Student: The target is a bacterial DUF4178 domain-containing protein: MKITRSFGEYFKYSLHDAKVQKIEYTDGNLIFTLDYIFSYDNGDEQTHKAKIVFEKCDIDDLEIFVFDSTILDTFTGKRIELPQYKQEYSESEFEVITETYNWGRAVLKGWLWTEGNPVHCIMNIYFTGDMVYVIE

The starting nanobody, numbered sequentially, is: EVQLVESGGGVVQPGGSLRLSCAASGFTFSEPNMYWYRQAAGIERELIATIYVDGSADYVDSVKGRFTISRDNSENTMYLQMNSLRAEDTGLYYCAKIRPIRPPNNYWGQGTLVTVSS

Tutor: All structures and binding effects here are computed predictions, not measurements.

Student: In which direction does mutating the binder's glutamate 31 to tyrosine and isoleucine 101 to tyrosine push binding?

Tutor: Upward, in the prediction, making this the baseline. Tyr31 removes a negative charge beside target Asp60 and adds packing against target Tyr25. Tyr101 loses some packing but hydrogen-bonds to the target's Trp103 backbone. Less repulsion may help, though the credit cannot be divided.

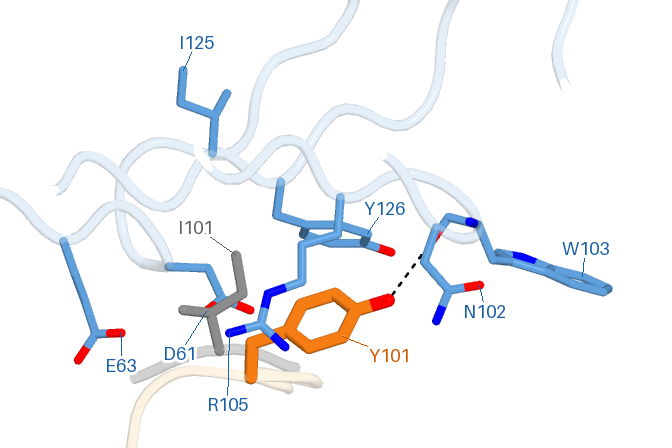
Isoleucine 101 (gray) to tyrosine (orange), with target residues including Asp61, Trp103 and Tyr126 in blue. Here and below, any dashes link polar atoms that lie close in one sampled model; some don't hold up in repeat predictions, and the text doesn't count them.

Student: Is tyrosine 31 to lysine, with arginine 102 to methionine, likely to harm binding?

Tutor: Yes, severe harm is predicted. No reliable pose emerges, so the new contacts are unknown. Lysine lacks the ring that lay against target Tyr25 and Ile59, and methionine cannot keep Arg102's salt bridge to target Glu81.

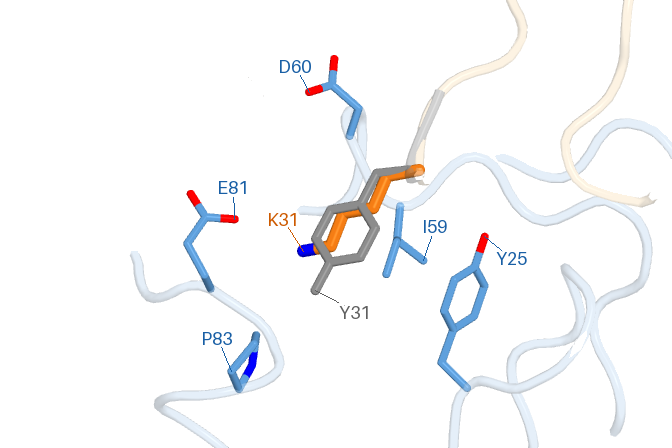
Tyrosine 31 to lysine, overlaid on the baseline pose near target Tyr25, Ile59 and Asp60.

Student: Where does proline 32 to alanine, with aspartate 54 to serine, land relative to the baseline?

Tutor: Far below it, with no dependable predicted placement. Pro32 rested against target Asp60, and Asp54 against target Lys56. Losing a negative charge near that lysine may matter, but this step doesn't isolate it.

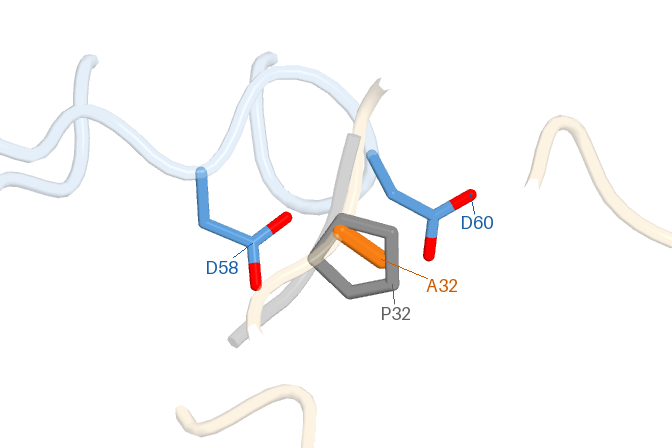
Proline 32 to alanine, near target Asp58 and Asp60.

Student: Explain what proline 100 to arginine plus tyrosine 101 to serine does to binding.

Tutor: It impairs predicted binding. Arg100 gains a salt bridge and Ser101 a hydrogen bond, both with target Asp61. However, binder Asn33 loses its hydrogen bond to target Thr128, and removing the rigid proline may loosen CDR3.

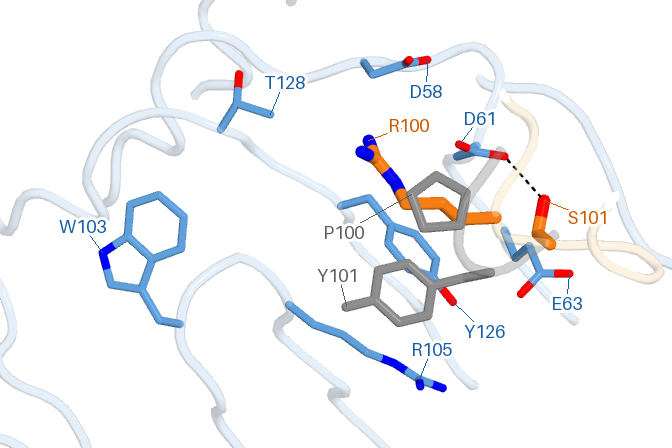
Proline 100 to arginine and tyrosine 101 to serine, near target Asp61, Glu63 and Tyr126.

Student: Should phenylalanine 27 to valine and tyrosine 31 to arginine go into affinity maturation?

Tutor: No, they are expected to undermine binding badly. Binder residue 27 only grazes target Asp60 either way. Arg31 holds no lasting contact, giving up tyrosine's packing and its backbone hydrogen bond with target Ile59, which is plausibly the greater cost.

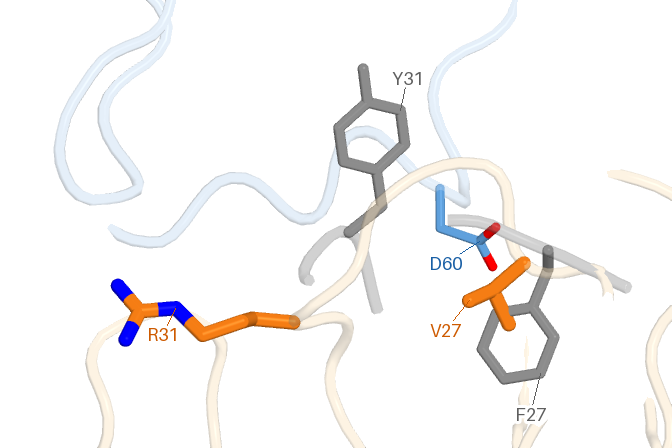
Phenylalanine 27 to valine and tyrosine 31 to arginine near target Asp60, with the baseline overlaid on the new pose.

Student: True or false: tyrosine 31 to tryptophan with proline 32 to alanine would outperform the baseline.

Tutor: True, by prediction, and both are carried forward. Trp31 trades target Tyr25 for Pro83 and adds a backbone hydrogen bond with target Asp60, which Ala32 still touches. The larger ring and freer backbone may work together. Since alanine is tolerated here, Ser54 becomes the likelier cause of that earlier drop.

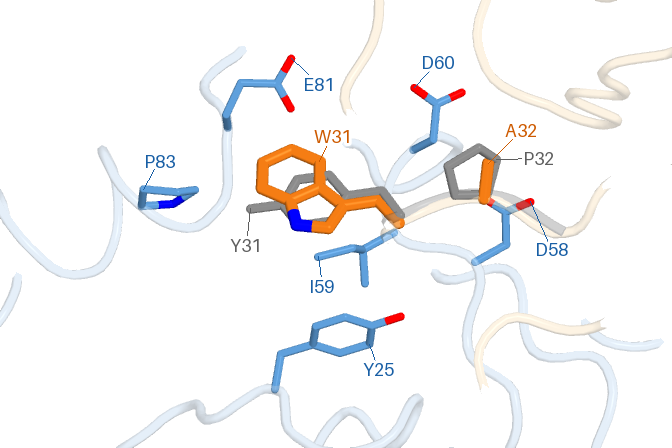
Tyrosine 31 to tryptophan and proline 32 to alanine, near target Ile59, Asp60 and Pro83.

Student: Which way do valine 53 to proline and arginine 99 to leucine push binding?

Tutor: Sharply downward, with no settled pose predicted. Leucine cannot reproduce Arg99's salt bridge to target Asp60, and proline may distort CDR2 where Val53 met target Gly28 and Lys56.

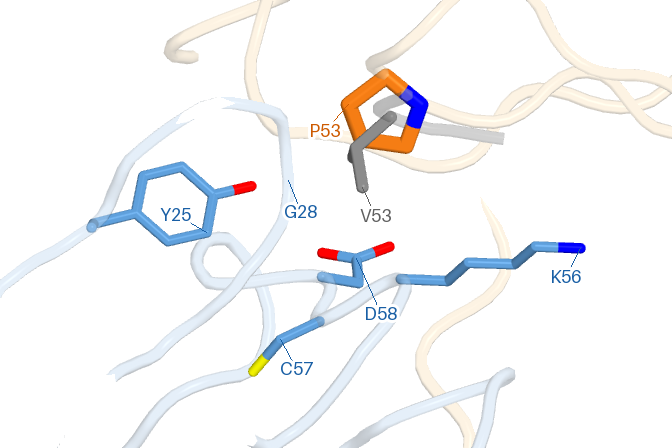
Valine 53 to proline, overlaid on the baseline pose near target Gly28 and Lys56.

Student: Is tryptophan 31 to histidine, with proline 100 to glycine, likely to hurt?

Tutor: Yes, the predicted loss is large. His31 keeps the backbone bonds but no longer packs against target Asp60 or Pro83. Gly100 gives up proline's contact with target Tyr126, and binder Arg99 switches its salt bridge from target Asp60 to Asp61, perhaps reflecting a looser loop.

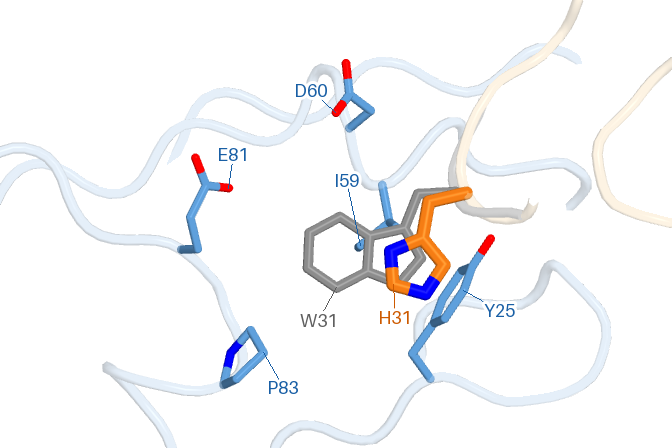
Tryptophan 31 to histidine, near target Tyr25, Ile59 and Pro83.

Student: Where does aspartate 54 to glutamate, with arginine 99 to asparagine, land?

Tutor: Far below the baseline, without a trustworthy modelled complex. Glutamate keeps the charge that sat beside target Lys56 but is longer, while short, neutral asparagine cannot form the salt bridge to target Asp60. Either could contribute.

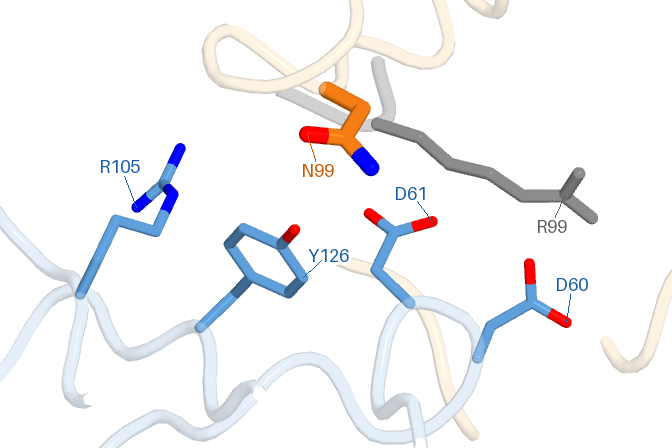
Arginine 99 to asparagine, near target Asp60 and Asp61.

Student: What do arginine 99 to tryptophan and arginine 102 to lysine do to binding?

Tutor: They greatly impair predicted binding and leave the pose uncertain. Tryptophan removes the charge paired with target Asp60. Lysine stays positive but may not replace arginine's broad hydrogen-bonding tip among target Asp60, Asp61 and Glu81.

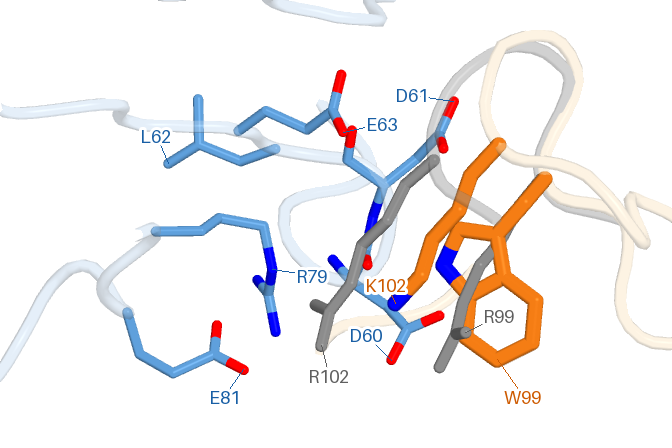
Arginine 99 to tryptophan and arginine 102 to lysine, overlaid on the baseline pose near target Asp60, Asp61 and Glu81.

Student: Should arginine 102 to glutamate be taken forward?

Tutor: No, computed binding falls steeply, and no convincing pose remains. Arg102 paired with target Glu81 and lay against target Asp61 and Glu63. Those acids probably repel glutamate, despite the target's nearby Arg79.

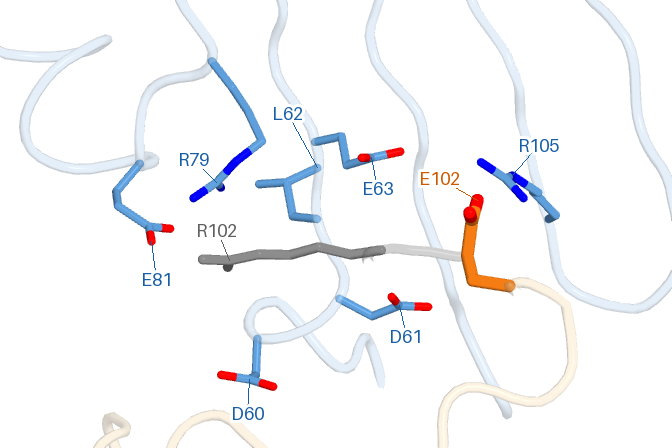
Arginine 102 to glutamate, overlaid on the baseline pose near target Asp61, Glu63, Arg79 and Glu81.

Student: True or false: tryptophan 31 to methionine with aspartate 54 to glutamate would beat the baseline.

Tutor: False, it is predicted to fall far short. Glu54 gains a salt bridge to target Lys56, but Met31 loses the contacts with target Asp60 and Pro83, and binder Asn33 lets go of target Thr128. The new charge pair apparently cannot compensate.

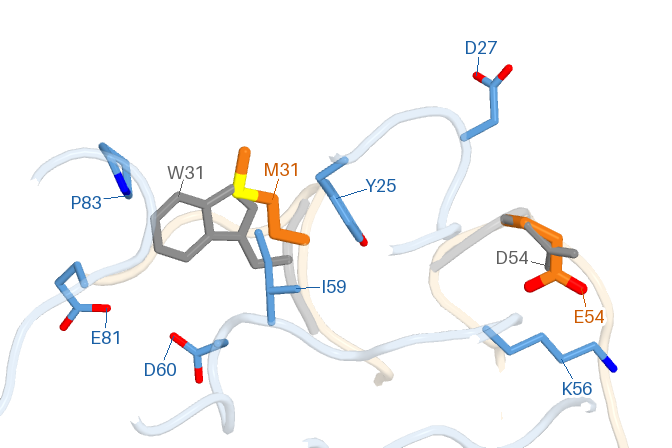
Tryptophan 31 to methionine and aspartate 54 to glutamate, near target Lys56, Ile59 and Pro83.

Student: In which direction do asparagine 33 to arginine and tyrosine 101 to glycine move binding?

Tutor: Far downward in the prediction, which cannot place the binder reliably. Arginine may be too bulky where Asn33 hydrogen-bonded to target Asp58 and Thr128, and glycine may slacken the loop beside target Asp61.

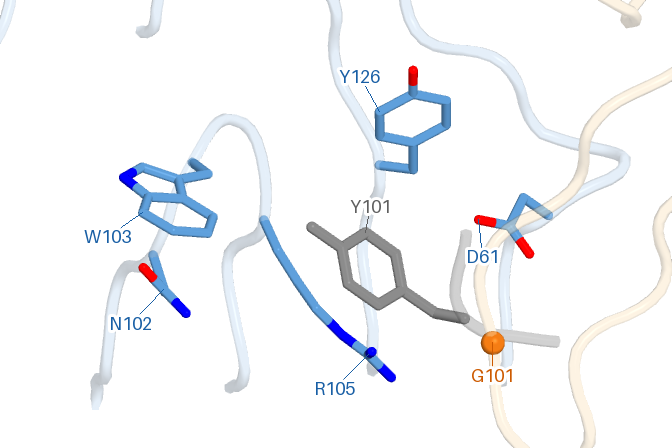
Tyrosine 101 to glycine, overlaid on the baseline pose near target Asp61, Arg105 and Tyr126.

Student: Is tryptophan 31 to glutamate likely to be harmful?

Tutor: Yes, weaker binding is predicted. The backbone bonds survive, but packing shifts from target Asp60 and Pro83 to Tyr25, and a negative charge returns near Asp60. This single mutation suggests that the side chain matters beyond those bonds.

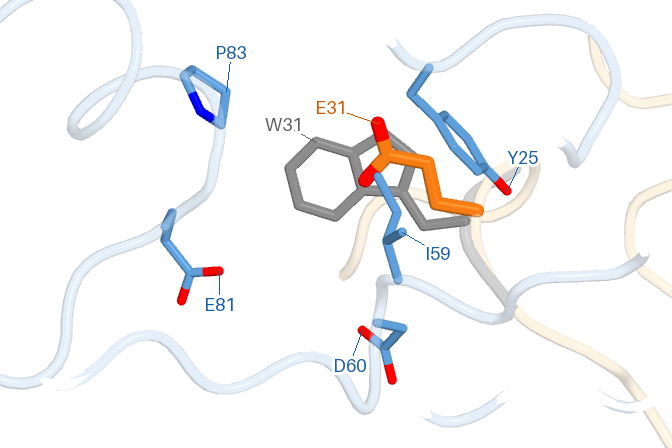
Tryptophan 31 to glutamate, near target Tyr25, Asp60 and Pro83.

Student: Where does proline 103 to histidine land?

Tutor: Below the baseline in predicted binding. Pro103 only brushes target Glu63 and histidine makes no stable contact, so direct contacts explain little. Proline may help position neighbouring Arg102, which loses its packing against target Asp61.

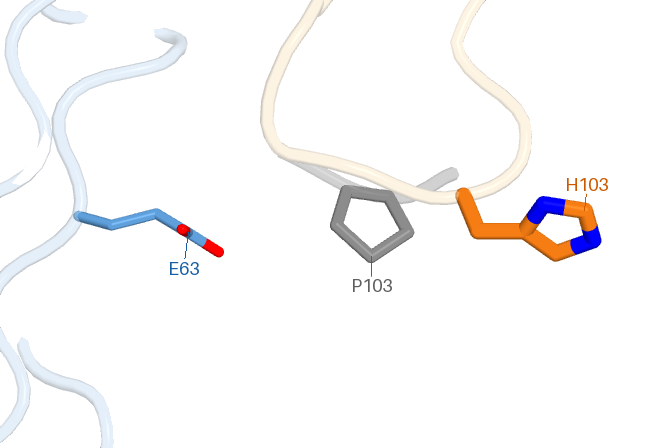
Proline 103 to histidine, near target Glu63.

Student: Explain what aspartate 54 to arginine does.

Tutor: It severely impairs modelled binding, leaving no clear pose. Asp54 lay against target Lys56, so a long, positive replacement probably brings repulsion or crowding.

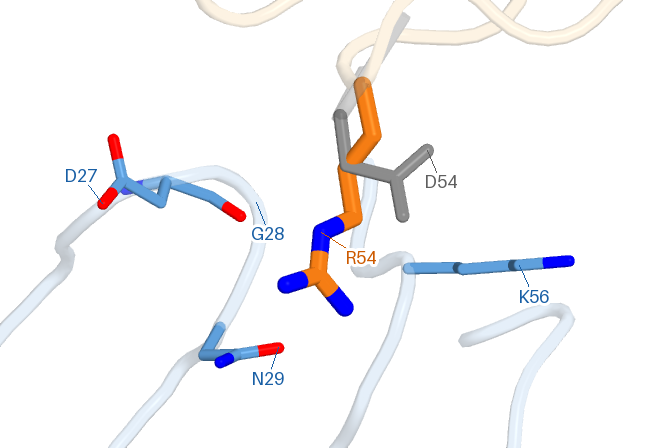
Aspartate 54 to arginine, near target Asp27 and Lys56.

Student: Does arginine 99 to tyrosine belong in affinity maturation?

Tutor: No, it is expected to weaken binding greatly. A hydrogen bond replaces the salt bridge to target Asp60, and binder residues 101 and 102 lose their backbone bonds to target Asp61. Arginine's charge and shape both seem to matter.

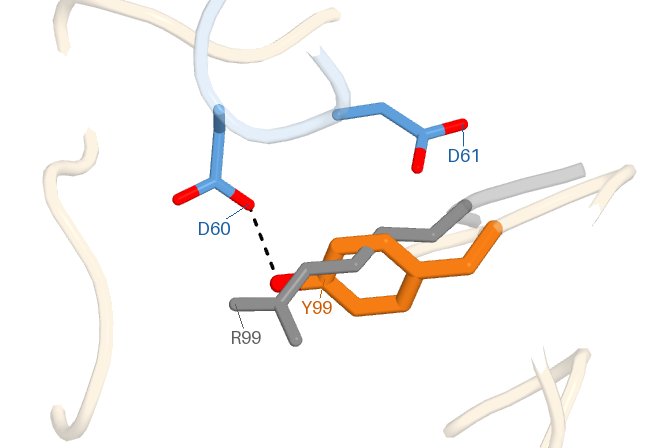
Arginine 99 to tyrosine, near target Asp60 and Asp61.

Student: True or false: tyrosine 101 to serine alone would outperform the baseline.

Tutor: True, the prediction favors it, and it is kept. Serine gives up packing against target Arg105 and Tyr126, but touches target Glu63 and adds a side-chain hydrogen bond to Asp61. That polar fit may outweigh bulk, and it points to Arg100 as the liability in the earlier pairing.

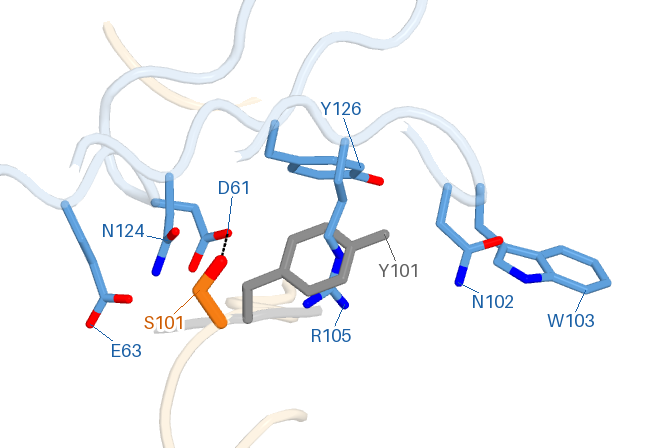
Tyrosine 101 to serine, near target Asp61, Glu63 and Tyr126.

Student: Which design ranks highest overall?

Tutor: The one carrying Trp31, Ala32 and Ser101, predicted to bind far better than the start: EVQLVESGGGVVQPGGSLRLSCAASGFTFSWANMYWYRQAAGIERELIATIYVDGSADYVDSVKGRFTISRDNSENTMYLQMNSLRAEDTGLYYCAKIRPSRPPNNYWGQGTLVTVSS

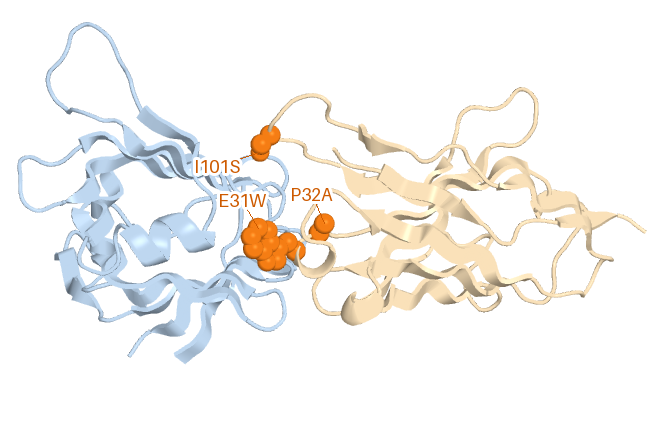
The final complex, with the target pale blue, the binder pale orange and side chains differing from the start as orange spheres.

Student: What does this target want from a binder?

Tutor: The predictions favor a binder built around the target's acidic loop from Asp58 to Asp61. In CDR1, that means tryptophan at 31 against target Ile59, Asp60 and Pro83, accompanied by a small Ala32 and a hydrogen-bonding Asn33. In CDR2, they favor the short, acidic Asp54 beside target Lys56. In CDR3, they favor Arg99 paired with target Asp60, a small hydroxyl at 101 for target Asp61, and arginine at 102, with prolines at 100 and 103 probably holding the loop's shape.

They disfavor acids at binder positions 31 and 102, arginine at 54, and replacing Arg99 or those prolines. Extra positive charge is no shortcut either: every variant with a new lysine or arginine at 31, 33 or 100 ranks lower, though each also carries a second mutation.